The binder covered a helical, largely nonpolar surface on a metalloregulator ArsR/SmtB family transcription factor from Paracoccaceae. Two stretches of the target formed that surface, one near each end of its chain, and the 88-residue minibinder laid two helices across them. All structures here were computed, and every effect on binding was a call drawn from how a prediction rated the interface, with nothing measured.

Target sequence: MTANVPSSAPQGAFDPSGQGEALGRAVALLRALGHEGRLEILCNLIGGERNVSDLTQAVGTSQPAVSQQLMRLRAEGLVKSRRQGKMILYSIAQSEVVQIVSALRDAYCPTENGAC

Starting binder: SRKEKKKKSLKKAIKIAEKAKKLAKRVLRANGVDEDDDDDDDDDDDDNGGFNPKELKTLAKDIKHTEKWIKLFKKRLKEIEEEEEEEG

The two are predicted to dock like this:
Amino acid sequence: MTANVPSSAPQGAFDPSGQGEALGRAVALLRALGHEGRLEILCNLIGGERNVSDLTQAVGTSQPAVSQQLMRLRAEGLVKSRRQGKMILYSIAQSEVVQIVSALRDAYCPTENGAC
Amino acid sequence: SRKEKKKKSLKKAIKIAEKAKKLAKRVLRANGVDEDDDDDDDDDDDDNGGFNPKELKTLAKDIKHTEKWIKLFKKRLKEIEEEEEEEG
């Protein structure tokens, strides 16, 4: 009987689309924090929604590399996408992710603009 | 004030990181991995359907990286608090 299992994670803090996915999101978050390329993309999403072309210009790598990392971040629930006309706009899926990525950027780059 | 906003953000980031770390440790323990034990479970990865030992090692490594981030956040928080004391 598993009726007492629901206390394992605060599901509303990460993503309302999954009931037990908070645990998987925590793992994904820690993994992204150790991956420089994914962190760089997340840092560039702090300011709002961006499409793949804008992120590619900001990150300075190839568009296939950026697209691959975006797909992984979306699959892990750290990034979400929506369609606006013919563009796909990516954004950070949860405010908690924005807060931790902003804190990381502040710790590495004391300027608030993310110049590094 | 801007320093108050920065402090609130850092405190929330620490709480988020510590919570995520606790959840990740729960995954390790559920799979028989002890993060304090250096038992070598690096063997052939011909496992075909269960938990992948490499994935569990990566998770343990990510936990250690997150501990570094938590220390960094706490250090930055102290720096801001010291700036406030100098301002009055």

Each mutant was made from the baseline, the best design up to that point, and compared with it. Mutations always refer to binder residues.

The first mutant was L23->V, in helix 1, where the leucine had rested against target A26. The mutation was predicted to make the binder hold the target no differently, and it was not kept. Valine reached both target L23 and A26 as the binder shifted its position, which suggested that this spot could accommodate a smaller aliphatic side chain.

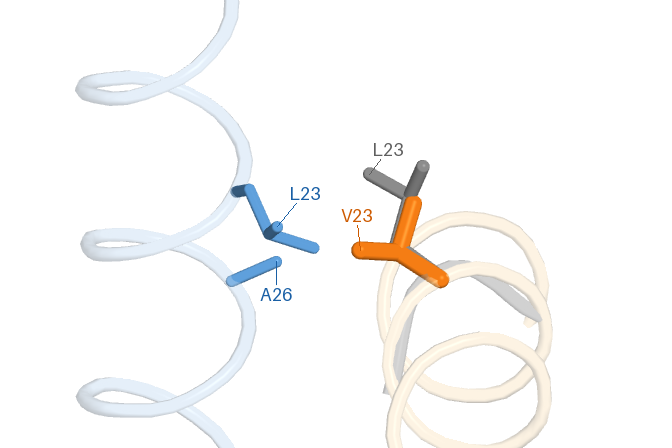
L23->V beside target L23 and A26, with the old binder overlaid on the new pose, the old side chain gray, the new one orange and target residues blue. These views use one predicted model apiece and draw its polar contacts as dashes; only those that persist from model to model count as bonds in the text.

S9->R replaced a helix 1 serine that had only grazed target Q99. Introduced into this binder, it was a neutral change for predicted binding and was set aside. The binder moved, and arginine lay against target S102 and formed a salt bridge with D106. Exposed charge pairs often gain little over their interactions with water, which may have been the case here.

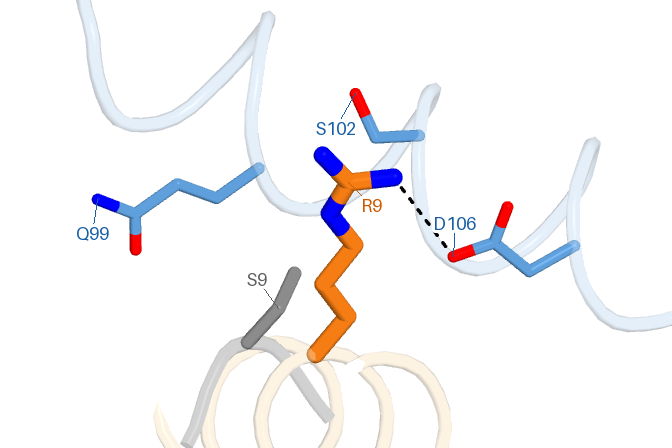
S9->R with target Q99, S102 and D106.

K12->N/F51->Y changed a helix 1 lysine that had leaned on target Q99 and a loop phenylalanine with no lasting target contact. With both applied, the modelled interaction strengthened, and this mutant became the baseline. In a shifted pose, N12 only brushed target Q99 and Y51 only brushed target V27. Such light contacts did not explain the gain, and neither mutation could be credited alone.

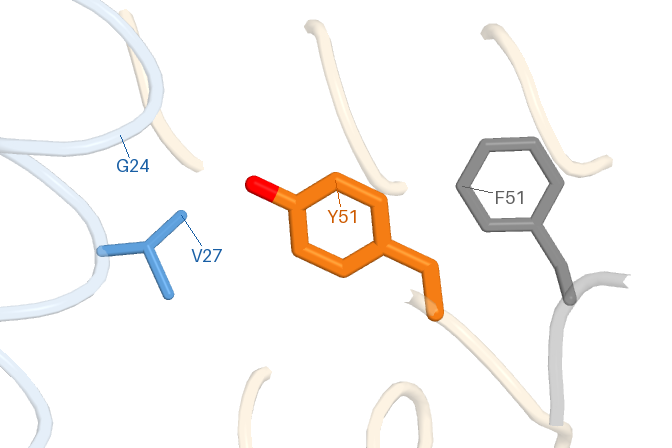
F51->Y with target G24 and V27.

D62->N removed the charge from a helix 2 aspartate lying against target L30. The predicted interaction was undisturbed, and the baseline stood. Asparagine kept the L30 contact, so the shape the two side chains share probably mattered more than the charge.

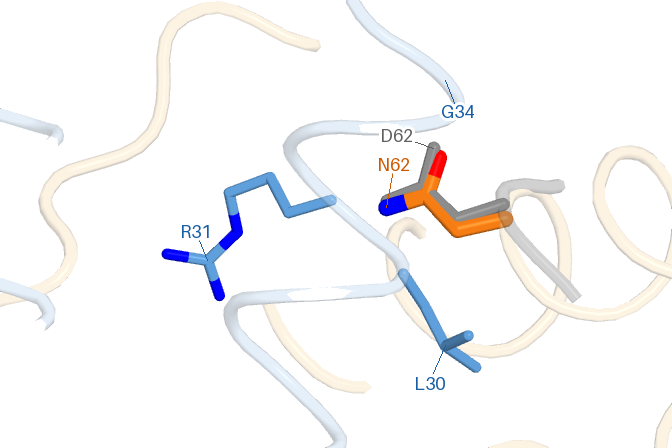
D62->N with target L30, R31 and G34.

S9->L/F73->P altered the serine at the fringe of target Q99 and a helix 2 phenylalanine seated on target A103 and L104. The pair was predicted to make binding far worse and was dropped. No reliable bound arrangement emerged. Proline was the likelier cause, since it both removes the aromatic ring and interrupts helical hydrogen bonding, but it was not tested alone.

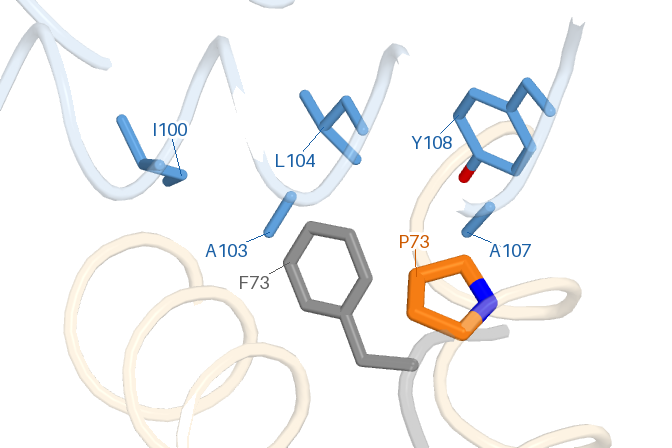
F73->P with target I100, A103, L104, A107 and Y108.

L10->Y replaced a helix 1 leucine that had made only glancing contact with target A103. In this binder it was a large improvement for predicted binding and was carried forward. Tyrosine covered target A103 and A107 and hydrogen-bonded to the A107 backbone, while binder R76 also came against A107 and bonded to its backbone. Alanines leave room on a helix surface for a broad ring, and the longer tyrosine apparently filled space that leucine had left open.

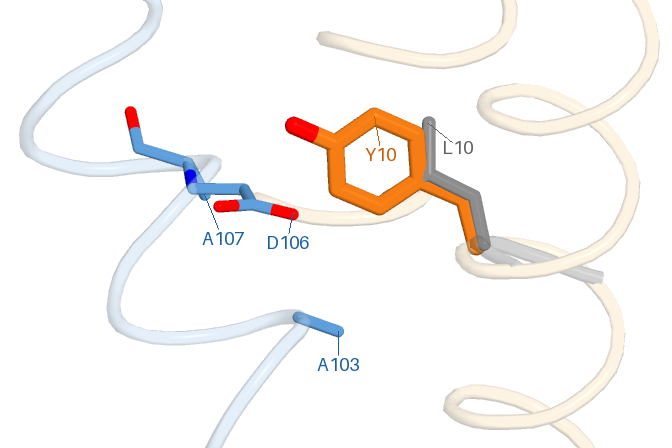
L10->Y with target A103, D106 and A107.

V27->I enlarged a helix 1 valine that had sat against target L23. With it applied, binding was expected to persist unchanged, and valine stayed. Isoleucine met the same leucine, while binder Y51 lost its contact with target V27. Either branched side chain seemed sufficient here.

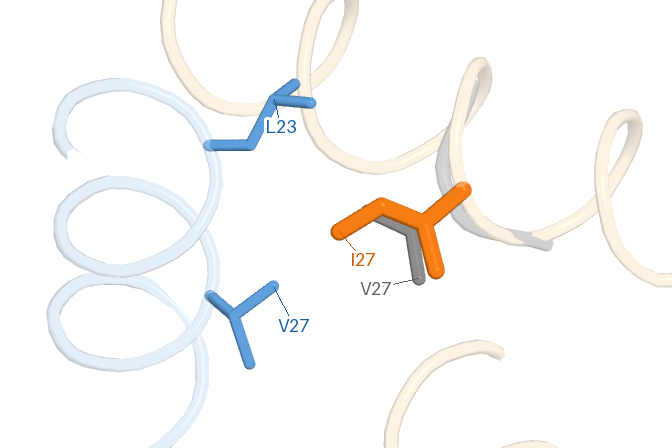
V27->I with target L23 and V27.

R76->K exchanged the helix 2 arginine that lay against target A107 and hydrogen-bonded to its backbone. The computed interaction was undisturbed, so the baseline did not change. Lysine kept the contact but lost the hydrogen bond, implying that this bond was not essential to the gain from Y10.

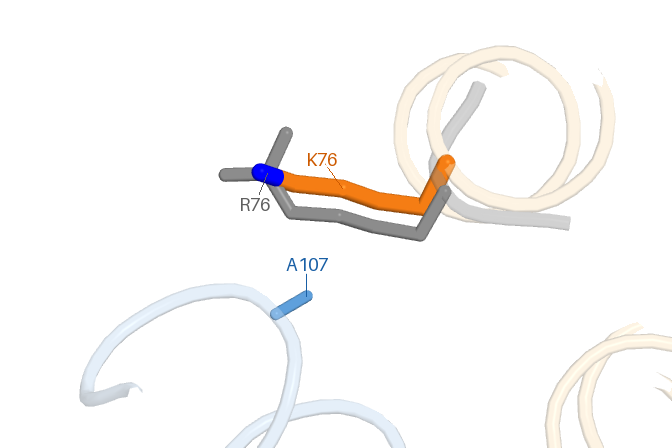
R76->K with target A107.

R26->K changed a helix 1 arginine that had skimmed target Q19 and L23. The binder was predicted to bind no differently, and the mutation was not retained. Lysine made no persistent target contact, and elsewhere binder L72 met target Y108. The arginine's light touch had probably contributed little.

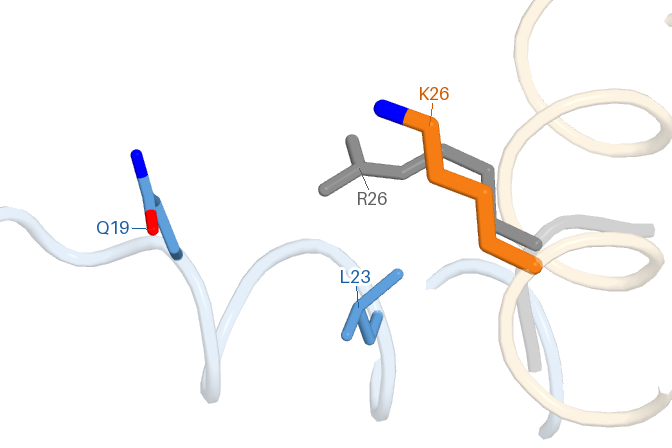
R26->K with target Q19 and L23.

L72->R put a charge in place of a helix 2 leucine resting on target A107. It was a neutral change for modelled binding and was left out. Arginine reached both target A107 and Y108, but binder I16 lost target I100 and binder R76 lost its backbone hydrogen bond. Arginine's aliphatic stem may have stood in for leucine, with gains and losses roughly cancelling.

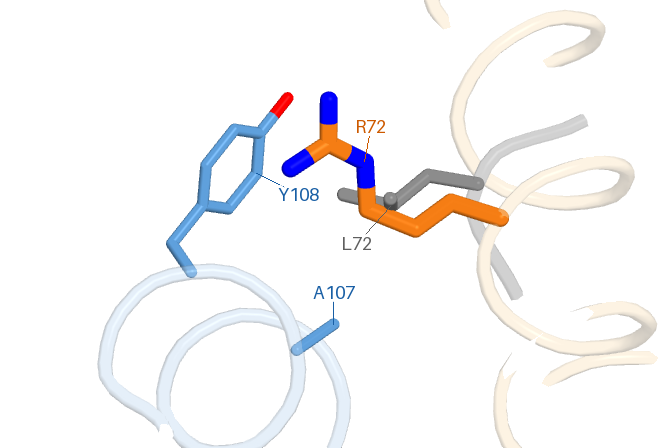
L72->R with target A107 and Y108.

L59->A shortened a helix 2 leucine that had pressed against target V27. With this mutation, the hold on the target was expected to weaken, and leucine was retained. Alanine no longer reached the target, and a new contact between binder L72 and target Y108 did not compensate. Covering target V27 evidently called for a longer nonpolar side chain.

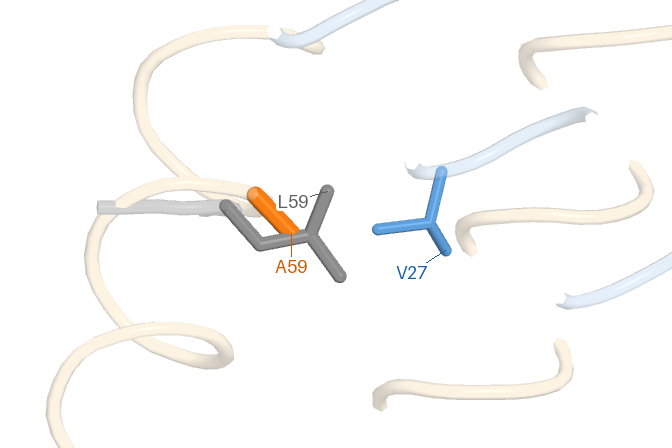
L59->A with target V27.

R26->F placed a ring where arginine had skimmed target Q19 and L23. The predicted interaction was undisturbed, and the baseline remained. Phenylalanine settled against target L23 to no evident benefit. With arginine, lysine and phenylalanine all faring alike, this position appeared peripheral.

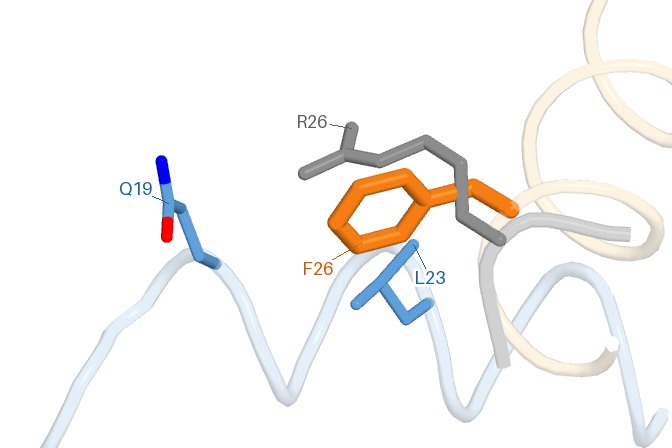
R26->F with target Q19 and L23.

I16->M replaced a helix 1 isoleucine nestled among target E96, Q99 and I100. The mutation was predicted to make the binder bind far worse and was rejected. Methionine kept target E96 and I100 but lost Q99. Binder A20 also parted from target A26, and binder F73 from target I100, although binder L72 gained target Y108. The compact, branched isoleucine may have set a spacing that the longer, more flexible methionine could not preserve.

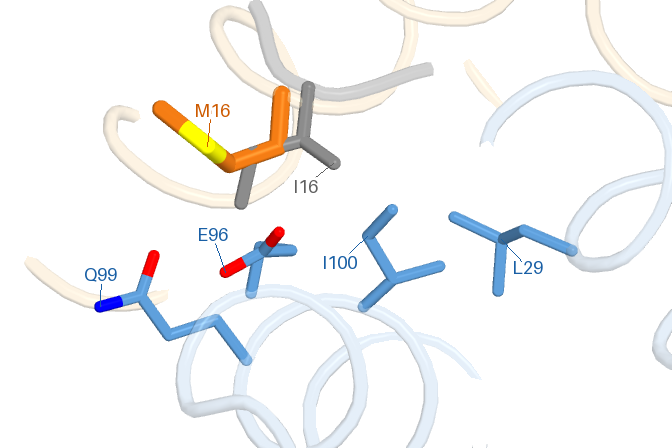
I16->M with target L29, E96, Q99 and I100.

I16->V/A24->R trimmed that same isoleucine and enlarged a helix 1 alanine at the edge of target L30. Together they were a large setback for predicted binding, and neither was kept. The complex could not be modelled with confidence. Valine may have underfilled its site, or arginine may have crowded the nonpolar surface around target L30; this mutant could not separate the two.

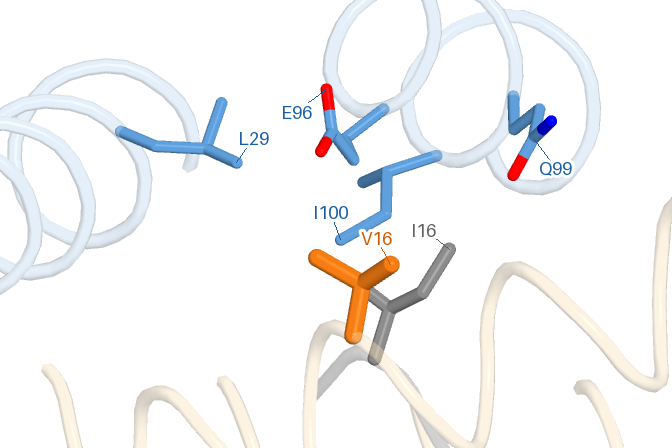
I16->V with target L29, E96, Q99 and I100.

Y10->E/A20->V changed the tyrosine that covered target A103 and A107 and bonded to the A107 backbone, along with a helix 1 alanine set against target A26 and L30. With both applied, modelled binding weakened sharply, and the baseline was retained. Glutamate made no stable target contact, while valine added target L29 to the alanine's partners. Binder I16 and F73 both lost target I100, and binder R76 lost its backbone hydrogen bond. Removing the tyrosine plausibly undid its earlier gain, but valine could also have wedged the surfaces apart.

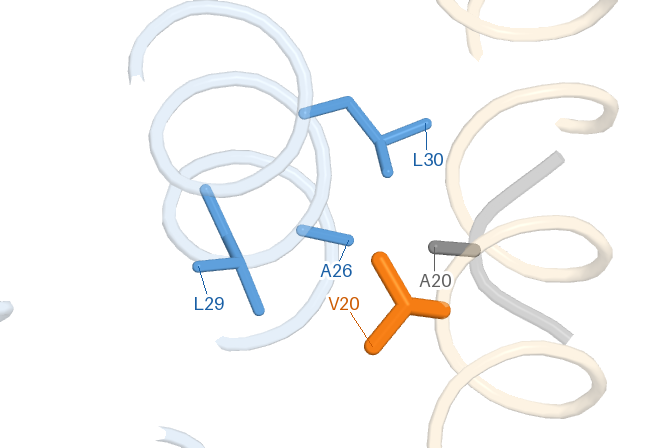
A20->V with target A26, L29 and L30.

T66->Q lengthened a helix 2 threonine that had lain against target L30. The predicted interaction was undermined, so threonine stayed. Glutamine still met L30, and target Y108 gained a hydrogen bond from binder W69 and a contact from binder L72, but binder A20 lost both target A26 and L30. The longer polar side chain probably disturbed the close fit of helix 1 nearby.

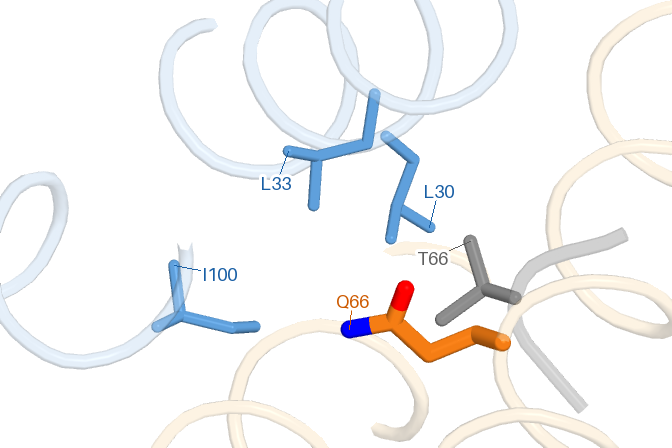
T66->Q with target L30, L33 and I100.

H65->K replaced a helix 2 histidine that had rested on target G34. The mutation was predicted to make the binder bind better, and it joined the baseline. Lysine hydrogen-bonded to the G34 backbone; binder L72 also gained target Y108, while binder Y51 lost target V27. Glycine leaves its backbone accessible, which would suit a long, flexible donor. That bond was the likelier source of the gain, since the L72 contact had also appeared in neutral and weaker mutants.

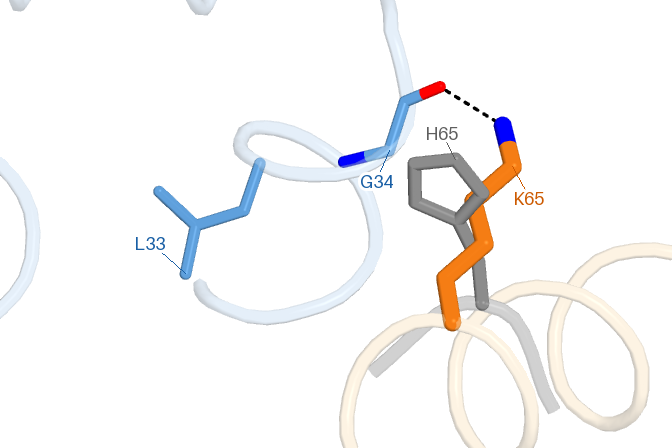
H65->K with target L33 and G34.

K6->R/S9->N changed two helix 1 residues, a lysine with no regular target contact and a serine that by then just reached target A103. The pair was a neutral change for computed binding and was not adopted. Arginine formed a salt bridge with target D106, and asparagine lightly touched target Q99, S102 and A103. Binder Y10 gained contact and a hydrogen bond with target D106, and binder Y51 regained target V27. The added polar contacts may have been too exposed to count.

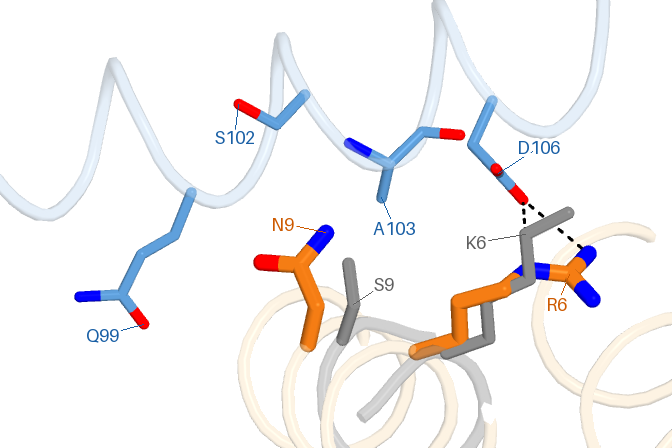
K6->R/S9->N with target Q99, S102, A103 and D106.

K6->R alone changed the same unengaged lysine and left the serine in place. Binding was expected to persist unchanged, and the baseline stood. The salt bridge to target D106 formed again, as did the contact and hydrogen bond between binder Y10 and D106. As with S9->R, pairing an arginine with this aspartate brought no predicted advantage, perhaps because water served it equally well.

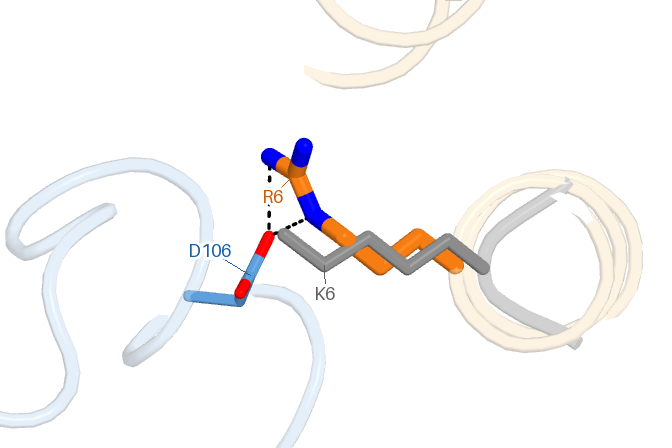
K6->R with target D106.

The best design overall carried L10->Y/K12->N/F51->Y/H65->K. It was predicted to bind far better than the starting binder, with a confidently modelled interface.

Final binder: SRKEKKKKSYKNAIKIAEKAKKLAKRVLRANGVDEDDDDDDDDDDDDNGGYNPKELKTLAKDIKKTEKWIKLFKKRLKEIEEEEEEEG

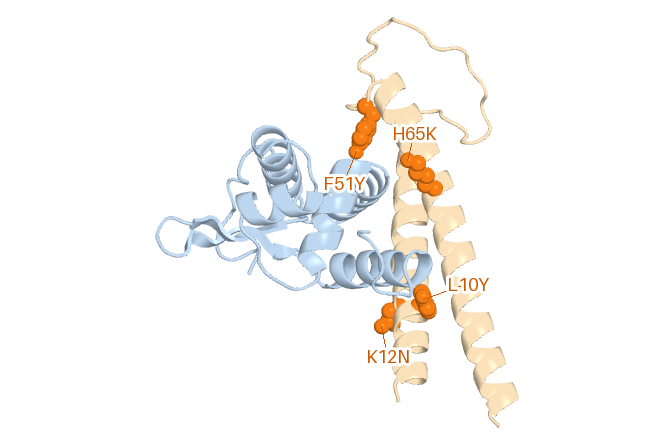
The whole final complex, with the target pale blue, the binder pale orange and the side chains that differ from the start as orange spheres.

The predictions favored close nonpolar coverage of both target stretches. On the later one, the largest gain came from tyrosine at binder position 10, lying over target A103 and A107. Its hydrogen bonds varied between models, so the ring's coverage looked like the more dependable feature. Isoleucine was favored at binder position 16, against target E96 and Q99. Binder F73 spanned target I100, A103, L104 and A107, and binder W69 bridged target L33, L104 and Y108, although neither aromatic was mutated alone.

On the earlier stretch, the predictions favored leucine at binder position 59 over target V27, compact threonine at 66 against target L30, and lysine at 65 reaching the target G34 backbone. Binder A20 also lay against target L30, and aliphatic side chains at binder positions 23 and 27 covered target L23. Binder N12 hydrogen-bonded to target Q99 in the final model, but its benefit was never separated from that of Y51.

Binder positions 6, 9, 23, 26, 27, 62, 72 and 76 each accepted a substitution with little predicted effect, and salt bridges to target D106 added nothing evident. The predictions argued against methionine at binder position 16, alanine at 59 and glutamine at 66. Proline at 73, glutamate at 10, valine at 16 or 20 and arginine at 24 remained suspect, each having appeared only in a double mutant with far weaker predicted binding.